# Minibinder variants against an archaeal SDR family oxidoreductase

The target is an SDR family NAD(P)-dependent oxidoreductase, or possibly one domain of it, from Candidatus Bathyarchaeota archaeon.

Target sequence: MKELLEETGRIDVLVNNAGYVLTGGAEETSMVEAKAQFETDFFGHVRMTKAVLLTMRKQGSGQIVNISSTAAILPVPFEGYYATAKAALLAWSEALRHEVKSLSIKVSVVEPGFFKTNLGHTRKVAKYTIRDYDELRQRAIATLDDDFENGADPRLVGETVLRIIASRNPKHEYAVGRERRYKTLKHLMPQSIIENGVRRHWKLDR

Starting binder sequence: MSLLEALLEILRERQEARELNGDDDPDDPGIARVRPPKFPGDLATFVLEVTMPMYDDDDDKPDPDAKKELTVLVTVN

Predicted starting complex, target first:
């Protein structure tokens, strides 16, 4: 951080984008793997944010854009630790936004759905398996692969980030892609309908 | 394609369009420059220098005189 500040003299925007998806059952995933998911997809963003906030406070300006996921809104099976880390990021970002507003520092969260990205190279699968979950886990992995392959154009996320950076009064959160409808559905539909939809899409009853 | 690659692609395309058309569009970001990370250790952070129009609070239209050069850090795996 010090070397970057010596070269640029200022930091206007931090985009916390680093992350990976951990796929594994709640019982199957080791605590080492679960903690690693949180270290990258939550605490890594917290550490980077803390590293730039002093500079932004001295500037009297700054902006933080945190890349979460629609998984934070509608968790899906075999991604529980990923969904939880992204939900933590969403909640933490909202609290931070309140704290830094009077310091002229802006905070926004982007919630992408499934996009055609290079995340397949960074996705991790829990090493230990429990036989009782084998069929369901394999159906969930196949559904994930299909959703990523048929995902939207990742340029839409890039365009959203640029719109946020260009705004003097950006919103708190921006859901992006087909899955942005999950937020509306979760608010408007009975829980049983939501659960039936998840179970059908993820082939959990077959 | 990563988010960083998407941002770079969009910014490069918008710069190319401006050069061909000769006009500034106040809704589009300006020219981007990319500096590779110089952080030792585990974190990769890319620096984008972007000139962009800014939107006013009471209006969705950008202020044509309110372009700013911004230093944008993007973290990557």
């Amino acid at each position: 951080m010090k070397e970057l500040l010596e070269e640029t003299g200022r930091i206007d925007v931090l985009v916390n984008n680093a992350g990976y998806v951990l796929t594994g059952g709640a019982e199957e995933t080791s605590m080492v793997e679960a903690k690693a998911q949180f270290e990258t997809d939550f605490f890594g963003h917290v550490r980077m944010t803390k590293a730039v906030l002093l500079t932004m406070r001295k500037q009297g300006s700054g902006q933080i854009v945190n890349i979460s996921s629609t998984a934070a809104i509608l968790p899906v099976p075999f991604e529980g630790y990923y969904a939880t880390a992204k939900a933590a990021l969403l909640a933490w970002s909202e609290a931070l936004r309140h704290e830094v507003k009077s310091l002229s520092i802006k905070v926004s969260v982007v919630e992408p759905g499934f996009f055609k990205t290079n995340l397949g190279h960074t996705r991790k699968v829990a090493k230990y398996t429990i036989r009782d979950y084998d069929e369901l886990r394999q159906r969930a992995i196949a559904t994930l692969d299909d959703d990523f392959e048929n995902g939207a154009d990742p340029r839409l996320v890039g365009e959203t980030v640029l719109r946020i950076i260009a705004s003097r009064n950006p919103k708190h959160e921006y859901a992006v892609g087909r899955e942005r409808r999950y937020k509306t559905l979760k608010h408007l539909m009975p829980q049983s309908i939501i659960e039936n939809g998840v179970r059908r899409h993820w082939k959990l009853d077959r | 394609m990563s988010l960083l690659e998407a941002l770079l692609e969009i910014l490069r395309e918008r710069q190319e369009a401006r050069e061909l058309n000769g006009d500034d569009d106040p809704d589009d970001p300006g020219i981007a420059r990319v500096r590779p990370p110089k952080f030792p250790g585990d974190l990769a952070t890319f620096v984008l220098e972007v000139t962009m129009p800014m939107y006013d609070d009471d209006d969705d239209k950008p202020d044509p005189d309110a372009k700013k050069e911004l230093t944008v850090l993007v973290t990557v795996n």

All structures and binding outcomes described here were computed, and none was measured.

## Leu3→Asn/Phe39→Ala/Leu70→Phe/Thr71→Ala

With these replacements in place, predicted binding was weaker than for the starting binder, which remained the template (the best design so far). Leu3, in the binder's helix, had lain against target Asn17, Ile67, Val157 and Val161; polar Asn reached only Val157. Ala39 gave up target Leu4. In the binder's third strand, Phe70 added target Val13 and Ile165, and Ala71 kept the backbone hydrogen bonds. The lost nonpolar packing may have outweighed the gains.

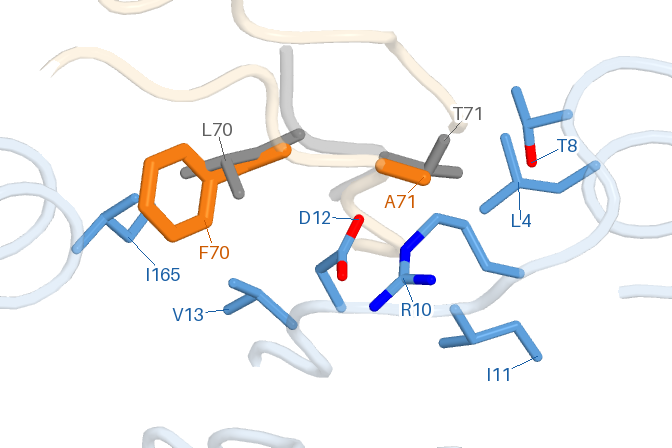
Thr71→Ala and Leu70→Phe near target Thr8, Asp12, Val13 and Ile165, with old side chains gray, new ones orange and target residues blue. Each close-up shows one of several predicted models, with close polar atoms joined by dashes; only those that persist from model to model count as bonds in the text.

## Leu3→Phe/Met54→Tyr/Ala66→Ile/Val76→Leu

When these replacements were made, modelled recognition of the target continued essentially unaltered. Phe3 traded target Ile67 for Val15 and Gly158 while keeping both Val157 and Val161, suggesting that this site accepts a larger hydrophobic group. Loop residue Tyr54 exchanged target Arg168 for Ser167, and positions 66 and 76 stayed peripheral.

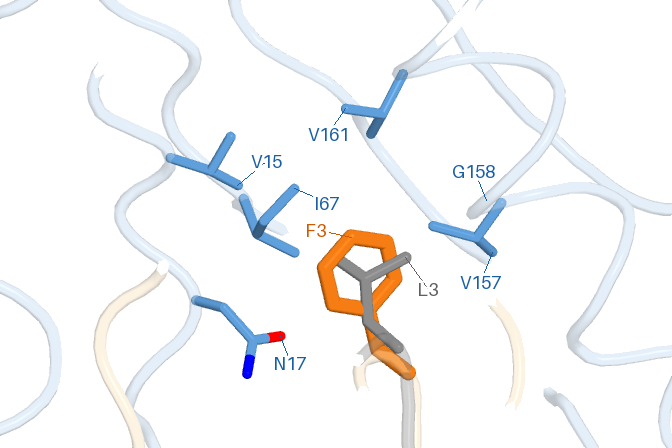
Leu3→Phe among target Val15, Asn17, Ile67, Val157, Gly158 and Val161.

## Phe39→Trp

This replacement, placed in the template's first strand, left predicted binding about where it was. Phe39 had rested on target Leu4, whereas Trp only grazed Glu3, so the Leu4 contact appeared dispensable.

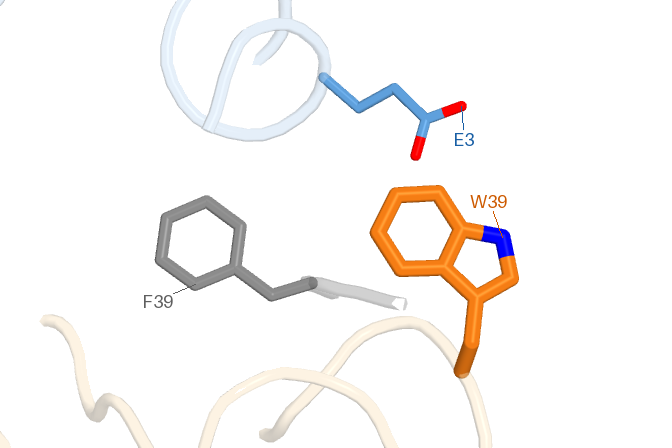
Phe39→Trp near target Glu3, with the old binder laid onto the new pose.

## Phe39→Leu/Tyr55→Leu/Asp65→Asn/Thr71→Val

Engineered into the template, this combination roughly preserved computed binding. Leu39 lost target Leu4, Leu55 lost the backbone hydrogen bonds to target Ala166 and Arg168, and position 65 still made no lasting contact. Val71 retained the backbone pairing with target Asp12 and Val13, which evidently did not require a threonine hydroxyl.

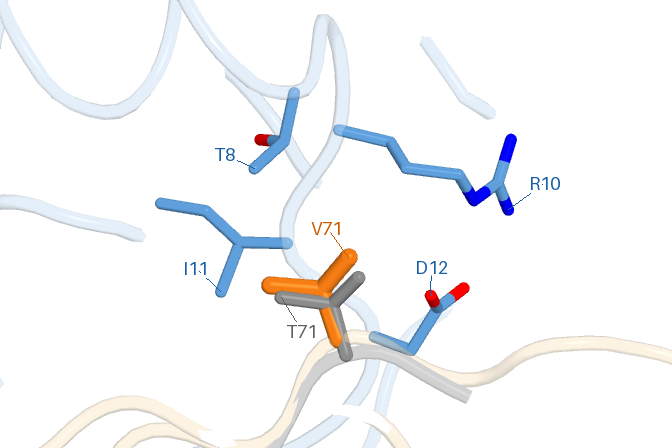
Thr71→Val beside target Thr8, Arg10, Ile11 and Asp12.

## Met1→Phe

This variant was predicted to bind about as strongly as the template. The binder's terminal Met had touched target Pro154, and Phe found no steady partner, implying that the contact mattered little.

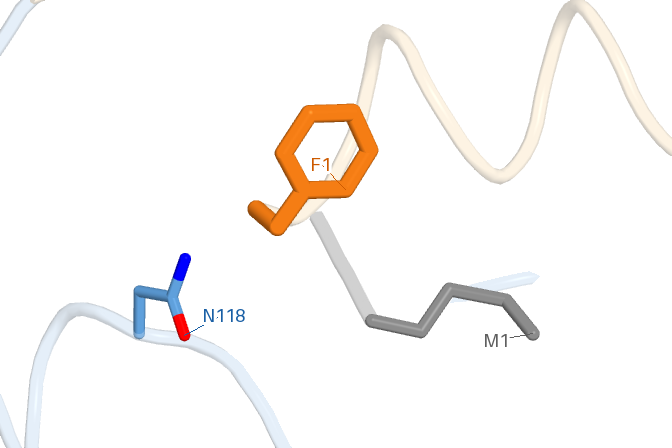
Met1→Phe near target Asn118, with the old binder laid onto the new pose.

## Tyr55→Leu

With Leu55 alone in place, predicted binding was stronger, and this variant became the template. The binder's loop lost its backbone hydrogen bonds to target Ala166 and Arg168, along with the Asp56 salt bridge to Arg168. Elsewhere, binder Ala6 met target Arg155 and binder Val50 met Ala166. These shifts did not clearly explain the gain, which had not appeared when Leu55 came with other replacements.

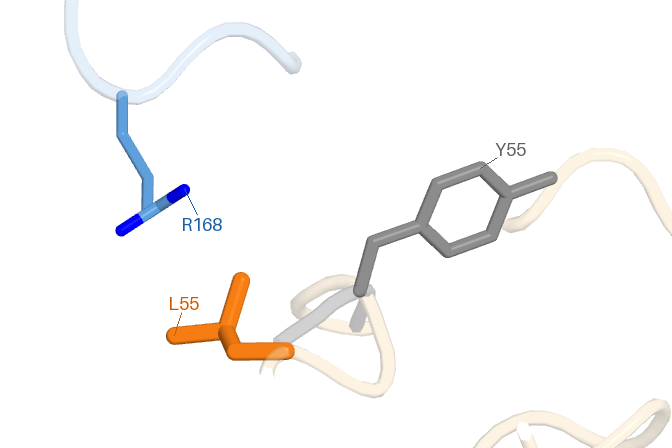
Tyr55→Leu near target Arg168, with the old binder laid onto the new pose.

## Glu9→Asp/Glu13→Asp/Arg14→Ser/Leu70→Tyr

When these replacements were made, modelled recognition deteriorated. Both helix glutamates had formed salt bridges with target Arg155. Asp13 kept its bridge, but Asp9 scarcely reached, suggesting that length mattered as well as charge. Ser14 lost a marginal contact with target Leu162, while Tyr70 added Ile165.

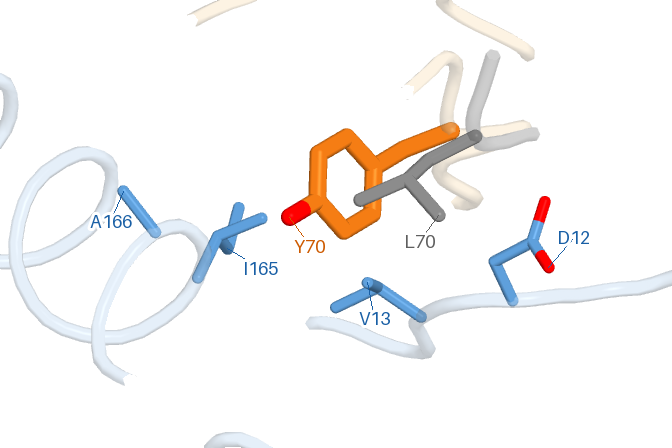
Leu70→Tyr beside target Asp12, Val13, Ile165 and Ala166.

## Ala6→Lys/Arg14→Trp/Val50→Leu

Placed in the template, this set shifted predicted binding very unfavorably. Like Ala6, Lys6 lay against target Arg155, but it brought a like charge, and the bridge from binder Glu9 disappeared. Trp14 settled on target Leu162, while Leu50 lost Ala166. Repulsion or crowding near Arg155 was a plausible cause, though not an isolated one.

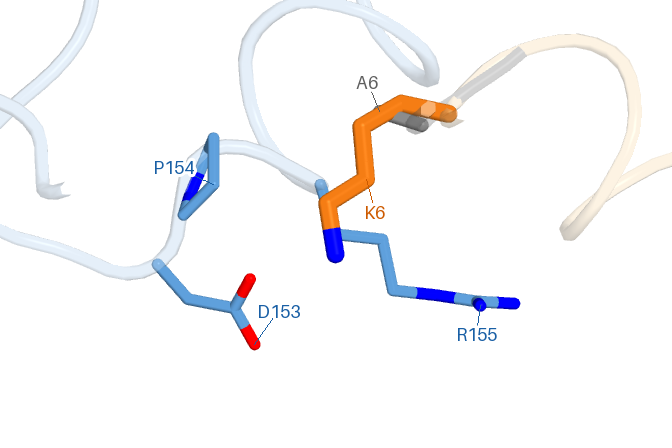
Ala6→Lys beside target Asp153, Pro154 and Arg155.

## Ala6→Ser/Ile10→Phe/Arg14→Lys/Pro40→Gly

Engineered into the template, these replacements greatly loosened computed binding. Ile10 had fitted against Arg155, Gly158, Glu159 and Leu162 on a target helix; Phe kept only Glu159 and Leu162. Glycine leaves a shallow hollow on a helix, which the ring may have fitted poorly. Ser6 moved from target Arg155 to Pro154, and neither Lys14 nor Gly40 engaged the target.

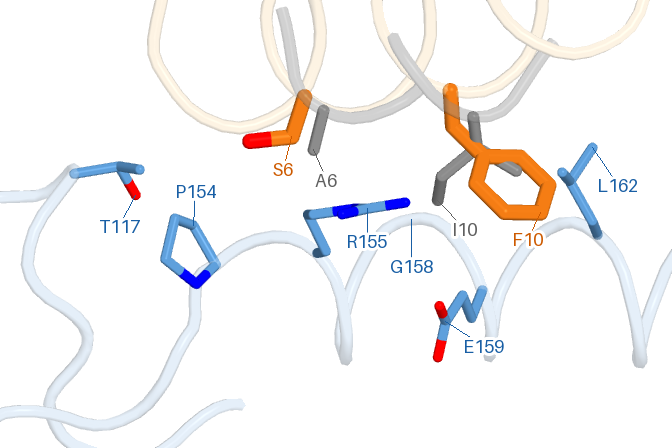
Ile10→Phe and Ala6→Ser against target Pro154, Arg155, Gly158, Glu159 and Leu162.

## Leu3→Thr/Ile10→Gln/Arg14→Val/Glu69→Tyr

This variant was predicted to bind far less strongly. Thr3 hydrogen-bonded to target Asn17 but abandoned Ile67 and Val161, and Gln10 lost target Arg155 and Gly158. Positions 14 and 69 contributed little contact before or after. The new hydrogen bonding apparently could not repay the loss of hydrophobic packing.

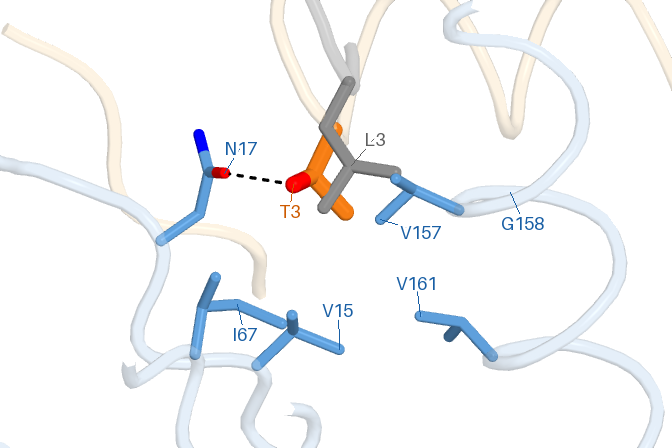
Leu3→Thr among target Val15, Asn17, Ile67, Val157 and Val161.

## Ala6→Val/Leu11→Ala/Leu43→Gly/Val76→Ile

With these replacements in place, predicted binding was much weaker than for the template. Ala11 no longer reached target Leu162, and Gly43 lost a light touch on Met48. Val6 pressed on target Pro154 as well as Arg155, and binder Glu9 again lost its bridge, while Ile76 stayed marginal. Uncovering Leu162 and crowding Arg155 may both have contributed.

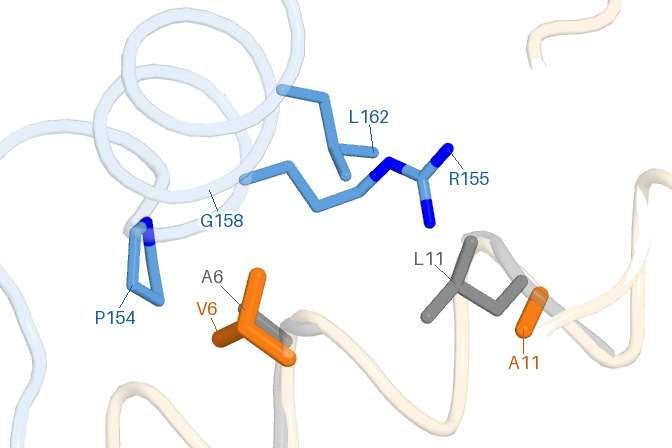
Ala6→Val and Leu11→Ala facing target Pro154, Arg155, Gly158 and Leu162.

## Met1→Phe/Ile10→Val/Leu43→Met

When these replacements were made, modelled recognition declined. Phe1 again missed target Pro154, and Met43 gained packing against Ala18 and Met48. Val10, one carbon smaller than Ile, lost target Gly158, as Phe and Gln had. That shared loss suggested a need for close fit, although position 10 was never changed alone.

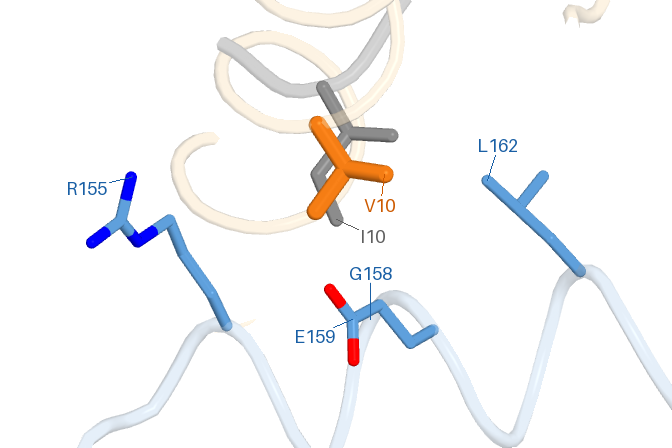
Ile10→Val against target Arg155, Gly158, Glu159 and Leu162.

## Gly41→Pro

Placed in the template, this loop replacement shifted predicted binding unfavorably. Neither residue held a contact with the target. Proline restricts the backbone, so the effect may have been indirect: binder Ala6 and Val50 lost their contacts, while Met54 and Leu55 engaged target Ala166.

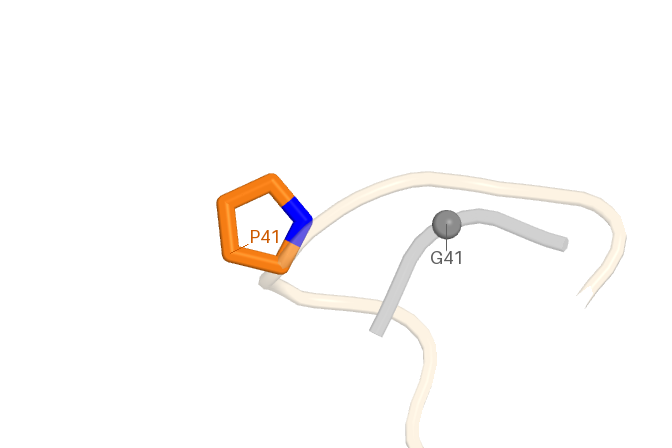
Gly41→Pro, with the old binder laid onto the new pose and no target residue close enough to draw.

## Met1→Phe/Ser2→Glu/Glu9→Arg/Leu73→Met

Engineered into the template, this combination loosened computed binding. Arg9 forfeited the salt bridge and put a positive charge near target Arg155. Met73 kept its strand hydrogen bonds but lost target Leu4, and Phe1 again left Pro154. New contacts from Glu2 to target Thr117 and the Asn118 backbone apparently did not compensate.

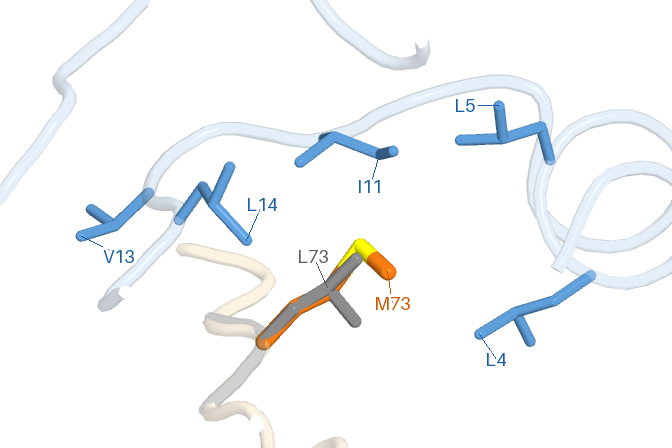
Leu73→Met among target Leu4, Leu5, Ile11, Val13 and Leu14.

## Pro40→Val/Phe46→Trp/Glu69→Arg/Leu70→Phe

This variant was predicted to bind more strongly and became the template. Val40 packed against target Met1 and Met48, where Pro had made no steady contact, and Phe70 extended from target Asp12 to Ile165. Trp46 remained out of contact, and Arg69 only brushed target Asp12. Added hydrophobic packing may have helped, but aromatic residues at position 70 had also appeared in variants predicted to be weaker, so no single replacement could be credited.

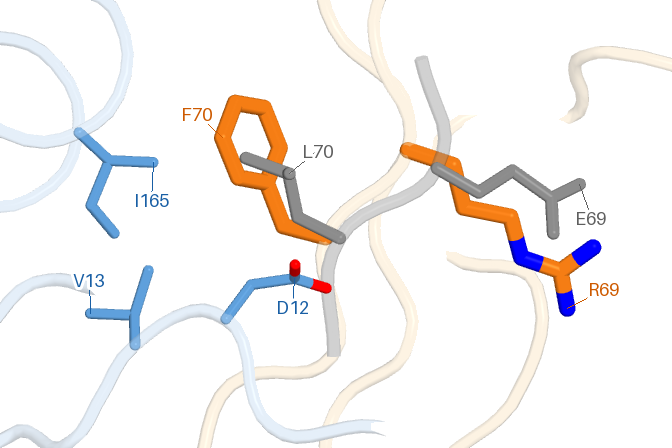
Leu70→Phe and Glu69→Arg beside target Asp12, Val13 and Ile165.

## Ala66→Asp

With Asp66 in place, predicted binding was about the same as for the template. The new loop carboxylate formed a salt bridge with target Arg168, which Ala had hardly touched. Binder Asp57 lost its own bridge to that arginine, so one partner may simply have displaced another. The replacement was not kept at this point.

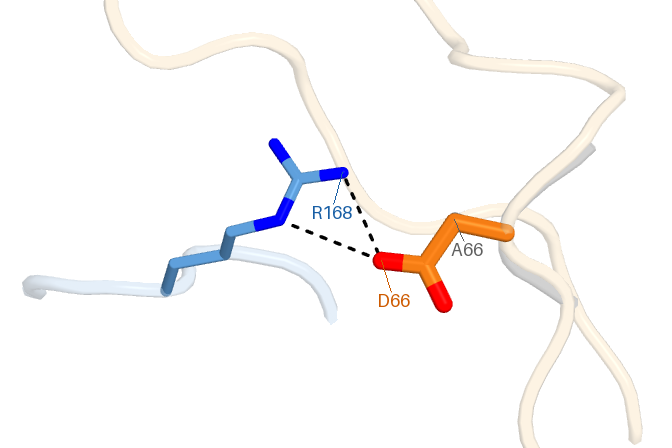
Ala66→Asp beside target Arg168.

## Gly41→Pro/Ala66→Asp/Arg69→Asp

When these replacements were made together, modelled recognition improved, and all were retained. Asp66 again bridged to target Arg168, Pro41 stayed out of contact, and Asp69, like Arg, only skimmed target Asp12. Binder Val40 lost target Met1. Asp66 alone had been neutral and Pro41 alone unfavorable in an earlier template, so the gain may have come from Asp69 or from the combination; the contacts did not settle it.

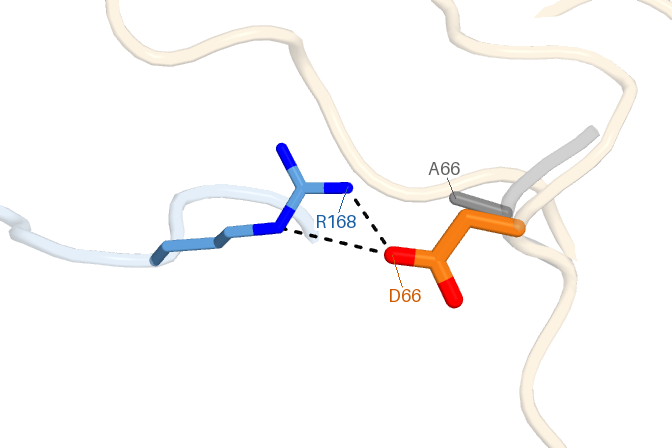
Ala66→Asp and its target neighbor Arg168.

## Pro40→Val/Gly41→Pro/Phe46→Trp/Tyr55→Leu/Ala66→Asp/Glu69→Asp/Leu70→Phe

The last variant, carrying these net replacements, was the best overall. Its predicted binding was far better than that of the starting binder, and its interface was modelled with confidence.

Final binder sequence: MSLLEALLEILRERQEARELNGDDDPDDPGIARVRPPKFVPDLATWVLEVTMPMLDDDDDKPDPDDKKDFTVLVTVN

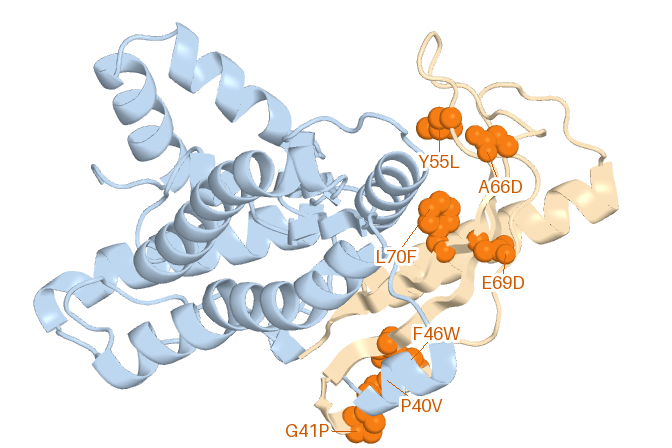
The final complex, with the target pale blue, the binder pale orange and side chains that differ from the start as orange spheres.

## What the predictions favor for this target

The predictions favored a hydrophobic binder helix laid along the target helix that carries Val157, Gly158, Val161 and Leu162. Binder position 3 suited Leu or Phe, position 10 Ile, and positions 7 and 11 Leu. Small Ala6 and long, acidic Glu9 and Glu13 complemented target Arg155.

Binder residues 71 to 75 paired through their backbone with the target strand around Val13 and Val15. Leu73 covered target Leu4, Ile11 and Leu14, while Met52, Phe70 and Val72 gathered around target Ile165. In the binder's loop, Leu55 was the only replacement favorable by itself, and it finally packed against target Arg163 and Ala166. Asp63 and Asp66 paired with target Arg168, although adding Asp66 alone brought no predicted gain.

The models argued against polar residues at binder positions 3 and 10, resizing Ile10, truncating Leu11, enlarging Ala6, shortening Glu9, and placing positive charge near target Arg155. These cautions are inferences, since each came from variants with several replacements.